The antibody covered a surface built from two helices and the short loop between them, on a CopG-like ribbon-helix-helix domain-containing protein. All structures and binding outcomes described here were computed, and none was measured.

Target sequence: MAAAKTTTLTFRIEPNIKEALCTAADRDHRSIANMVAVMIREHCARGGIPIQDKQAAKEPEAVKPKPRKR

Starting antibody Fv: VH: EVKLLESGPGLVAPSESLSITCTISGFSITKSIVSWIRQPPGKGLEWLGVISAKGYKLFNSLFKSRLSITRDNSKSQVFLEMDSLQTDDTAMYYCAKQGQDDEMEYWGQGTSVTVSS VL: EIVMTQSPKFMSTSIGDRVNITCKATQNIFYLITWYQQKPGQSPQALIFLESIRFTGVPARFTGSGSGTDFTLTINNVKSEDLADYFCLQVYQSERTFGSGTKLEIK

Numbering ran sequentially along each chain. Antibody residues are marked heavy or light, and all others belong to the target. At the start, both chains surrounded the loop residue His29. CDR-H2 lay against the helix bearing Glu19, Thr23 and Asp26, while the light chain met Val38, Arg41 and Glu42 on the other. Each variant was made from the running best, initially this starting design.

The first variant combined heavy Ile33Glu and heavy Asp101Gln. The isoleucine had rested against His29, and the aspartate had formed a salt bridge with Lys69. The calculation rated it about even, so the starting design stayed. The glutamate hydrogen-bonded to His29 but sat near the like-charged Asp26, and the glutamine only grazed Asn34. Gains and losses plausibly cancelled.

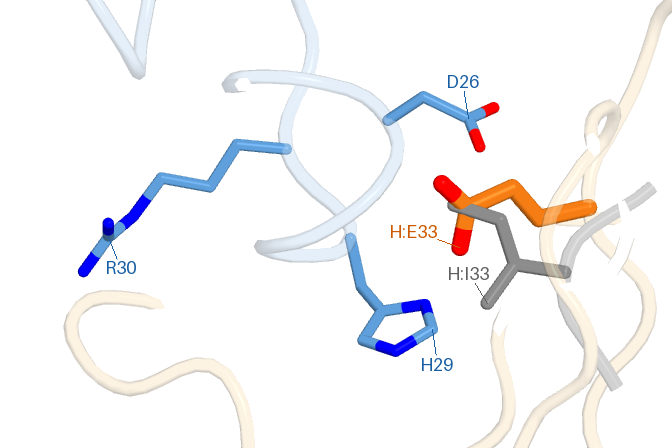
Heavy Ile33Glu near Asp26, His29 and Arg30, with the old side chain gray, the new one orange and target residues blue. Each close-up shows one of several predicted models, with close polar atoms joined by dashes; the text follows the consensus of the predictions, so the two can differ.

Next came heavy Glu105Asp and light Tyr31Asn. The glutamate had made no lasting target contact, while the tyrosine had leaned on Ala2 and Arg41. The modelled interface improved, and this variant became the running best. Light Asn31 hydrogen-bonded to Arg41, and in the shifted pose light Arg96 gained a hydrogen bond to His29. Heavy Asp105 still lacked a steady contact, so the small polar partner for Arg41 seemed the likelier cause, though neither swap was tested alone.

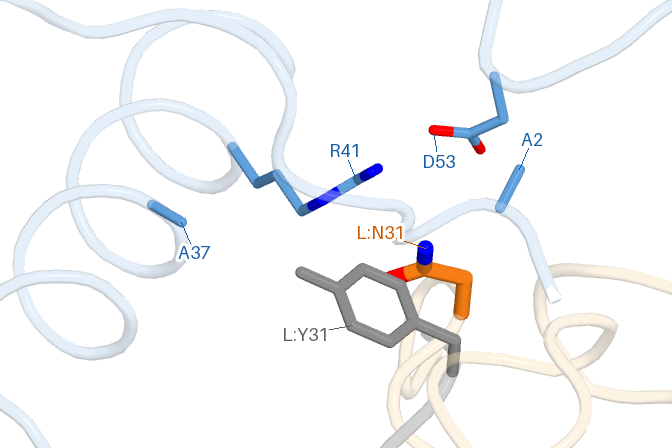
Light Tyr31Asn with target Ala2, Ala37, Arg41 and Asp53.

Heavy Tyr56Asp and light Ile53Leu replaced a ring lying on Thr23 and Arg27 and a side chain touching Ala4. The pair was disfavored by the calculation. The leucine kept the Ala4 contact, but the aspartate merely brushed His29, and heavy Lys54 lost its hydrogen bond to Thr23. New polar contacts from CDR-H3 apparently could not make up for uncovering that helix.

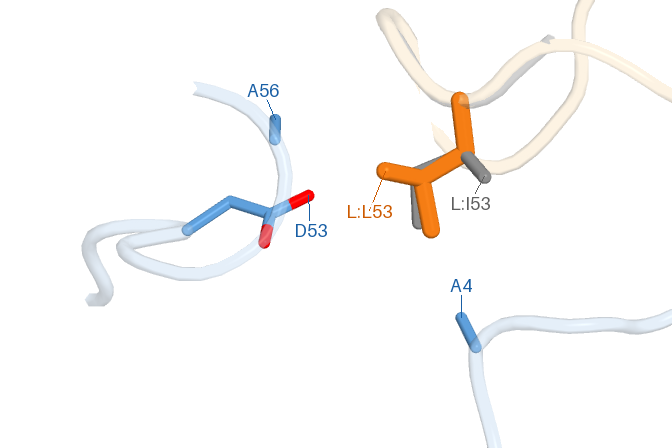
Light Ile53Leu near target Ala4, Asp53 and Ala56, with the old binder laid onto the new pose.

Heavy Gln98Asn was paired with light Leu32Ile. The glutamine had hydrogen-bonded to the His29 backbone, and the leucine had just reached Val38. This variant was inferior by the score. The isoleucine touched Val38 no more firmly, heavy Asn98 made no steady contact, and CDR-L3 lost hydrogen bonds to His29 and Arg30. An amide shorter by one carbon probably could not reach the loop.

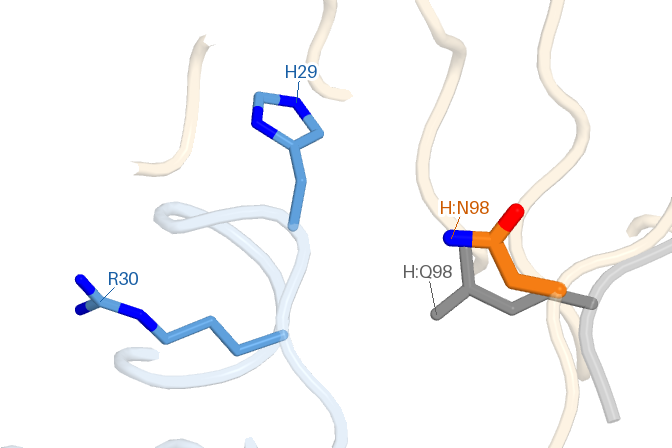
Heavy Gln98Asn beside target His29 and Arg30.

Light Ser94Phe and light Arg96Glu altered CDR-L3. The serine had hydrogen-bonded to Asp28 and His29, while the arginine had packed against and bonded to His29, close to the positive Arg30. The variant was far less likely to bind, by the model, and no reliable complex emerged. Glutamate might have seemed a match for Arg30, but losing the arginine's contacts, crowding the loop with a ring, or both may have outweighed that.

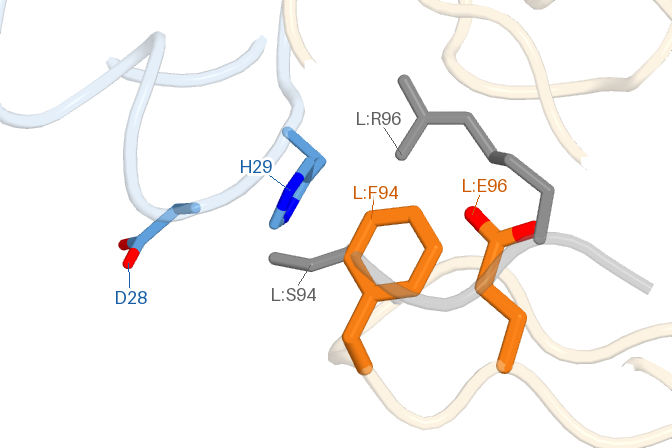
Light Ser94Phe and light Arg96Glu with target Asp28 and His29.

Heavy Ile33Lys and light Ser94Arg placed positive charges where isoleucine had touched His29 and serine had bonded to Asp28 and His29. The calculation strongly disfavored them and could not place the antibody with confidence. Long charged side chains may have fitted poorly around His29, although there were no contacts to confirm it.

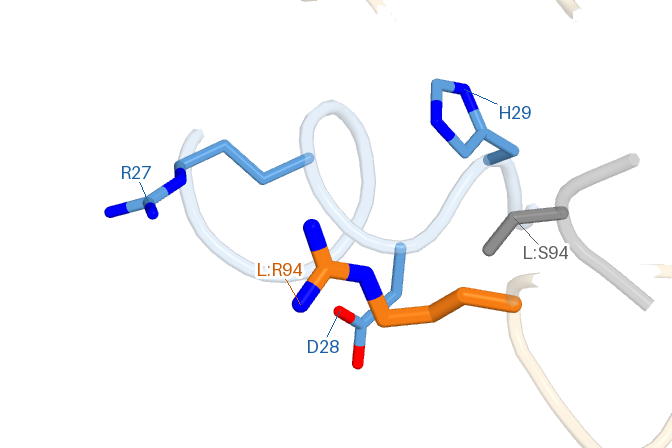
Light Ser94Arg with target Arg27, Asp28 and His29.

Light Phe30Met came with another try of light Ile53Leu. The phenylalanine had spanned Arg41, Glu42 and Ala45, and the isoleucine had touched Ala4. The modelled interface deteriorated. Although the leucine added Ala3, the methionine missed Glu42, and light Asn31 traded its bond to Arg41 for one to Asp53. A broad ring probably covered this helix better, but the leucine, present in both disfavored pairs, could have shared the blame.

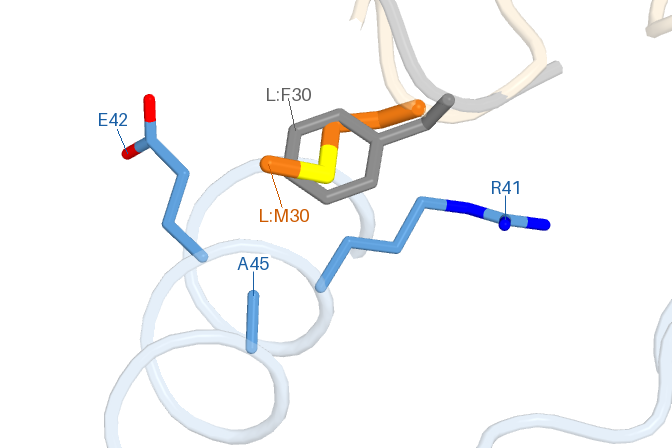
Light Phe30Met against target Arg41, Glu42 and Ala45.

Heavy Ile33Leu, made alone, changed only the branching of a side chain resting on His29. It was inferior by the score. Leucine still touched His29, but the pose moved, parting heavy Tyr56 from Thr23 and breaking the backbone hydrogen bond from light Val91 to Arg30. Shape here seemed to influence how both chains were seated.

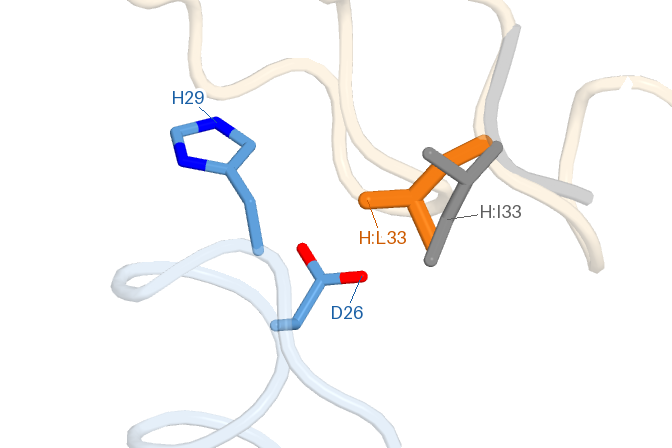
Heavy Ile33Leu near target Asp26 and His29, with the old binder laid onto the new pose.

Heavy Lys54Arg was combined with heavy Gln100Glu. The lysine had formed a salt bridge with Glu19 and hydrogen bonds to Thr23 and Asp26, whereas the glutamine had skimmed Lys5, Ser31 and Asn34. The variant was favored by the calculation and became the running best. Arginine kept those polar links and also lay against Cys22, while heavy Glu100 bonded to Ser31 through its backbone. Either addition could have helped, despite heavy Tyr56 leaving Thr23.

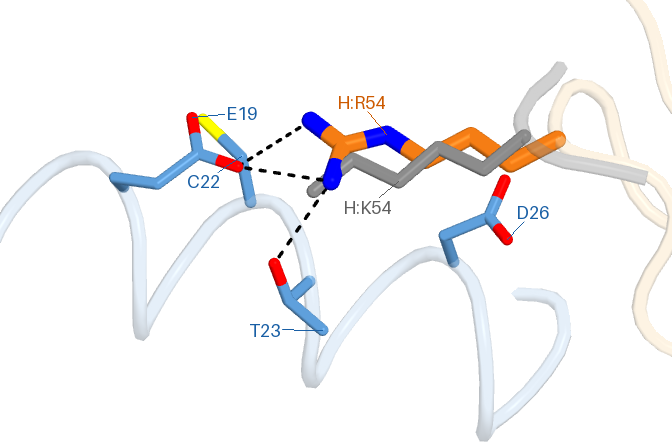
Heavy Lys54Arg with target Glu19, Cys22, Thr23 and Asp26.

Heavy Val50Trp and heavy Asp102Asn followed. The valine had touched His29, and the aspartate had rested on Arg30 while bonding to Asn34 and the Ser31 backbone. The result was far inferior by the score, with no dependable pose. Tryptophan was plausibly too large for the space beside His29, though the lost charge could also have mattered.

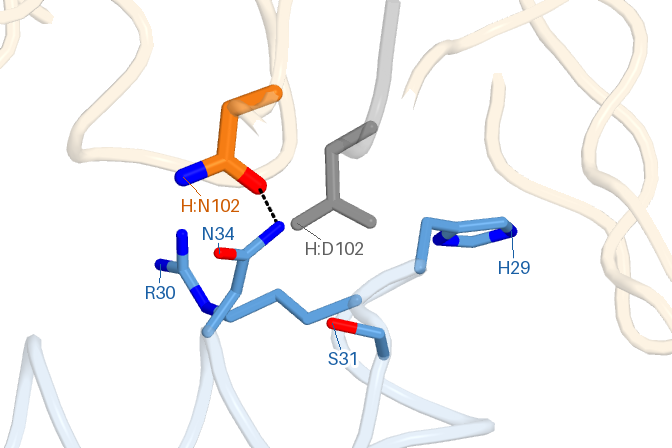
Heavy Asp102Asn with target His29, Arg30, Ser31 and Asn34.

Light Ser94His replaced a serine that by then only brushed Asp28 and His29. Predicted binding was essentially unchanged, and serine was retained. The histidine packed against Asp28 and hydrogen-bonded to both residues in a shifted pose. These added contacts did not explain the lack of gain, but they suggested that a larger polar residue could fit.

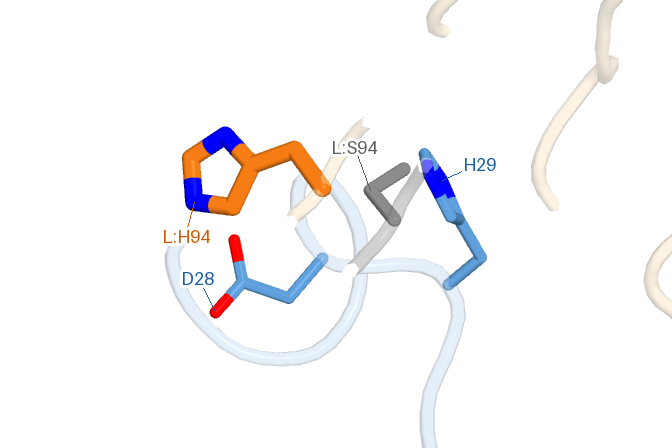
Light Ser94His beside target Asp28 and His29.

Heavy Glu100His and light Leu32Trp changed a residue bonded through its backbone to Ser31 and one now packed against Val38. Together they were predicted to diminish binding. Histidine kept the backbone bond, and tryptophan reached Asn34, Ala37 and Val38. However, the pose shifted, light Phe30 left Glu42 and Ala45, and light Tyr92 lost its packing on Glu42. The large ring may have won its contacts at its neighbors' expense.

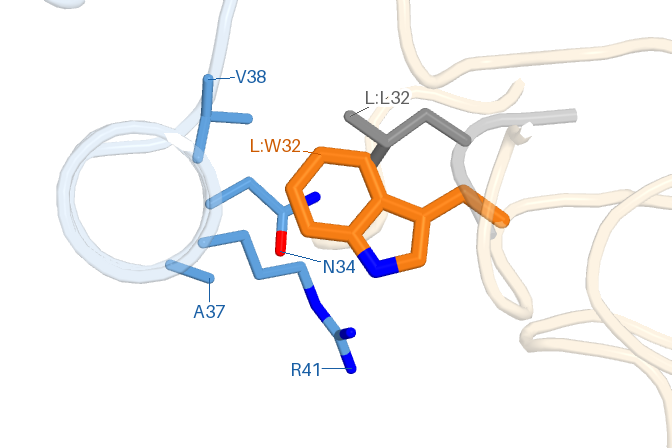
Light Leu32Trp with target Asn34, Ala37, Val38 and Arg41.

Heavy Ser52Tyr, heavy Tyr56Ala and heavy Leu58Phe reshaped CDR-H2, where the serine had hydrogen-bonded to Asp26, the tyrosine had lain on Arg27 and the leucine had touched His29. This variant was much less likely to bind, by the model, and its placement was uncertain. Added bulk and lost packing were both possible causes.

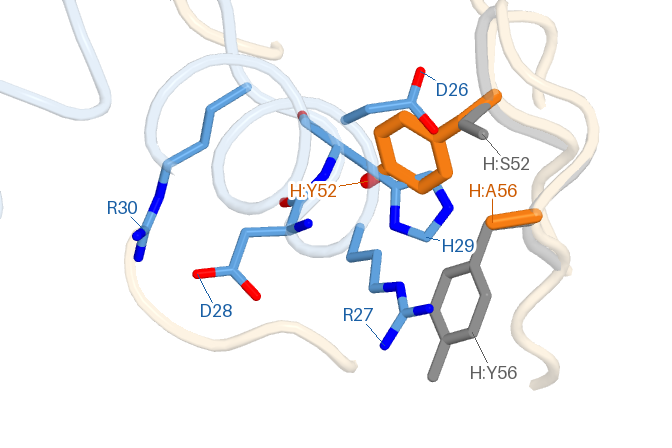
Heavy Ser52Tyr and heavy Tyr56Ala near target Asp26 through Arg30, with the variant laid onto the earlier design's pose.

Light Leu32Phe was a single swap at the leucine touching Val38. The modelled interface improved, giving a new running best. Phenylalanine contacted Asn34, Ala37, Val38 and Arg41 without costing contacts elsewhere. Compared with leucine, isoleucine and tryptophan, it appeared broad enough to cover the helix yet small enough to leave its neighbors in place.

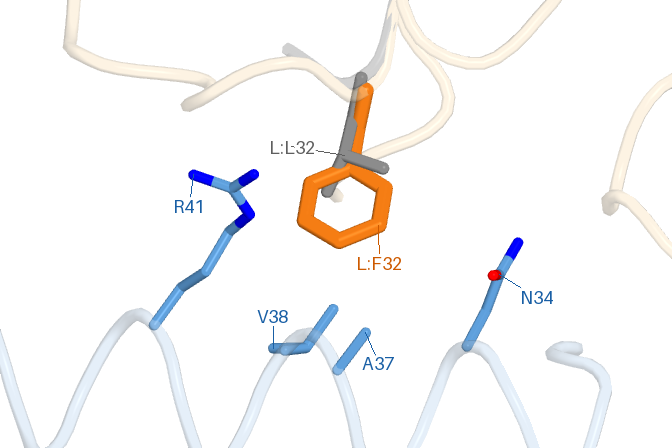
Light Leu32Phe with target Asn34, Ala37, Val38 and Arg41.

Heavy Ser52Leu, also alone, replaced the serine hydrogen-bonded to Asp26. It was predicted to diminish binding sharply, and no trustworthy pose was found. Leucine's side chain could offer the carboxylate no hydrogen bond and needed more room. Together with the earlier tyrosine variant, this pointed to a need for a small polar residue.

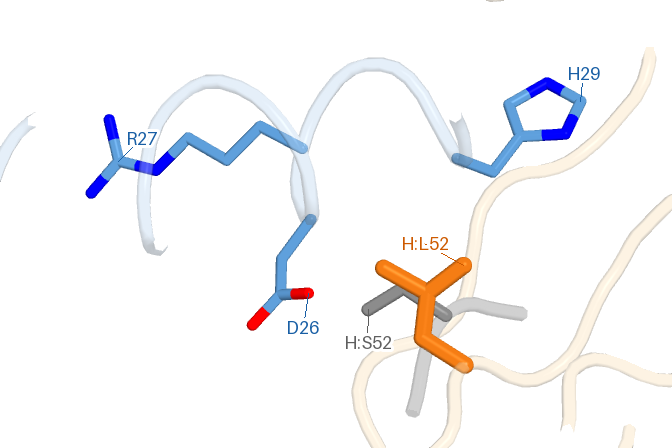
Heavy Ser52Leu with target Asp26, Arg27 and His29.

Heavy Leu58Lys, heavy Asp101Ser and heavy Asp102Gly came together. The leucine had been grazing His29, heavy Asp101 had paired with Lys5, and heavy Asp102 had engaged Arg30, Ser31 and Asn34. The variant was favored by the calculation and became the running best. The new residues hardly met the target, so their own contacts did not explain this. The pose shifted, however, bringing heavy Ile33 onto Arg30, heavy Ser52 onto His29 and light Phe49 onto Ala2, while light Arg96 lost its bond to the His29 backbone. A trimmer CDR-H3 may have allowed closer seating, but no swap could be credited individually.

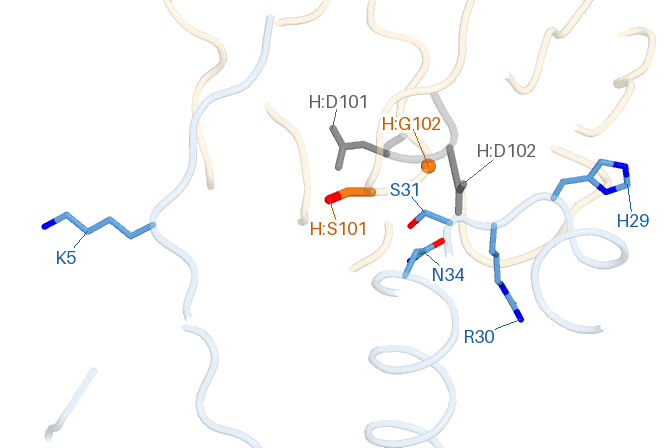
Heavy Asp102Gly and heavy Asp101Ser with target Lys5, His29, Arg30, Ser31 and Asn34.

That variant was the overall best, far superior to the start by the score. It carried heavy Lys54Arg, Leu58Lys, Gln100Glu, Asp101Ser, Asp102Gly and Glu105Asp, with light Tyr31Asn and Leu32Phe.

Final antibody Fv: VH: EVKLLESGPGLVAPSESLSITCTISGFSITKSIVSWIRQPPGKGLEWLGVISARGYKKFNSLFKSRLSITRDNSKSQVFLEMDSLQTDDTAMYYCAKQGESGEMDYWGQGTSVTVSS VL: EIVMTQSPKFMSTSIGDRVNITCKATQNIFNFITWYQQKPGQSPQALIFLESIRFTGVPARFTGSGSGTDFTLTINNVKSEDLADYFCLQVYQSERTFGSGTKLEIK

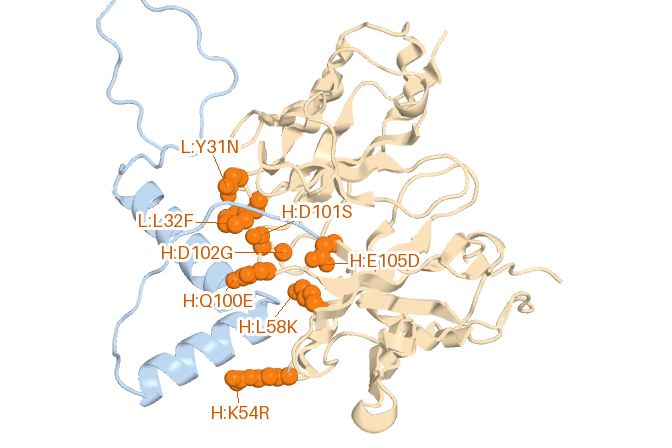
The whole final complex, with the target pale blue, the binder pale orange and side chains that differ from the start as orange spheres.

The predictions favored a binder that enclosed His29 and held both flanking helices. At the loop, that meant compact hydrophobic residues at heavy 33 and 50, a glutamine at heavy 98 long enough to reach the backbone, and serine or histidine at light 94. On the Asp26 helix, they favored a small hydroxyl side chain at heavy 52, a long positive one at heavy 54 for Glu19, and an aromatic ring at heavy 56. On the Arg41 helix, they favored the rings of light Phe30, Phe32 and Tyr92, with light Asn31 as a polar partner. They disfavored variants with bulk at heavy 50 or 52, tryptophan at light 32, or paired swaps that changed the charge around His29, and they did not reliably reward extra contacts that displaced existing ones.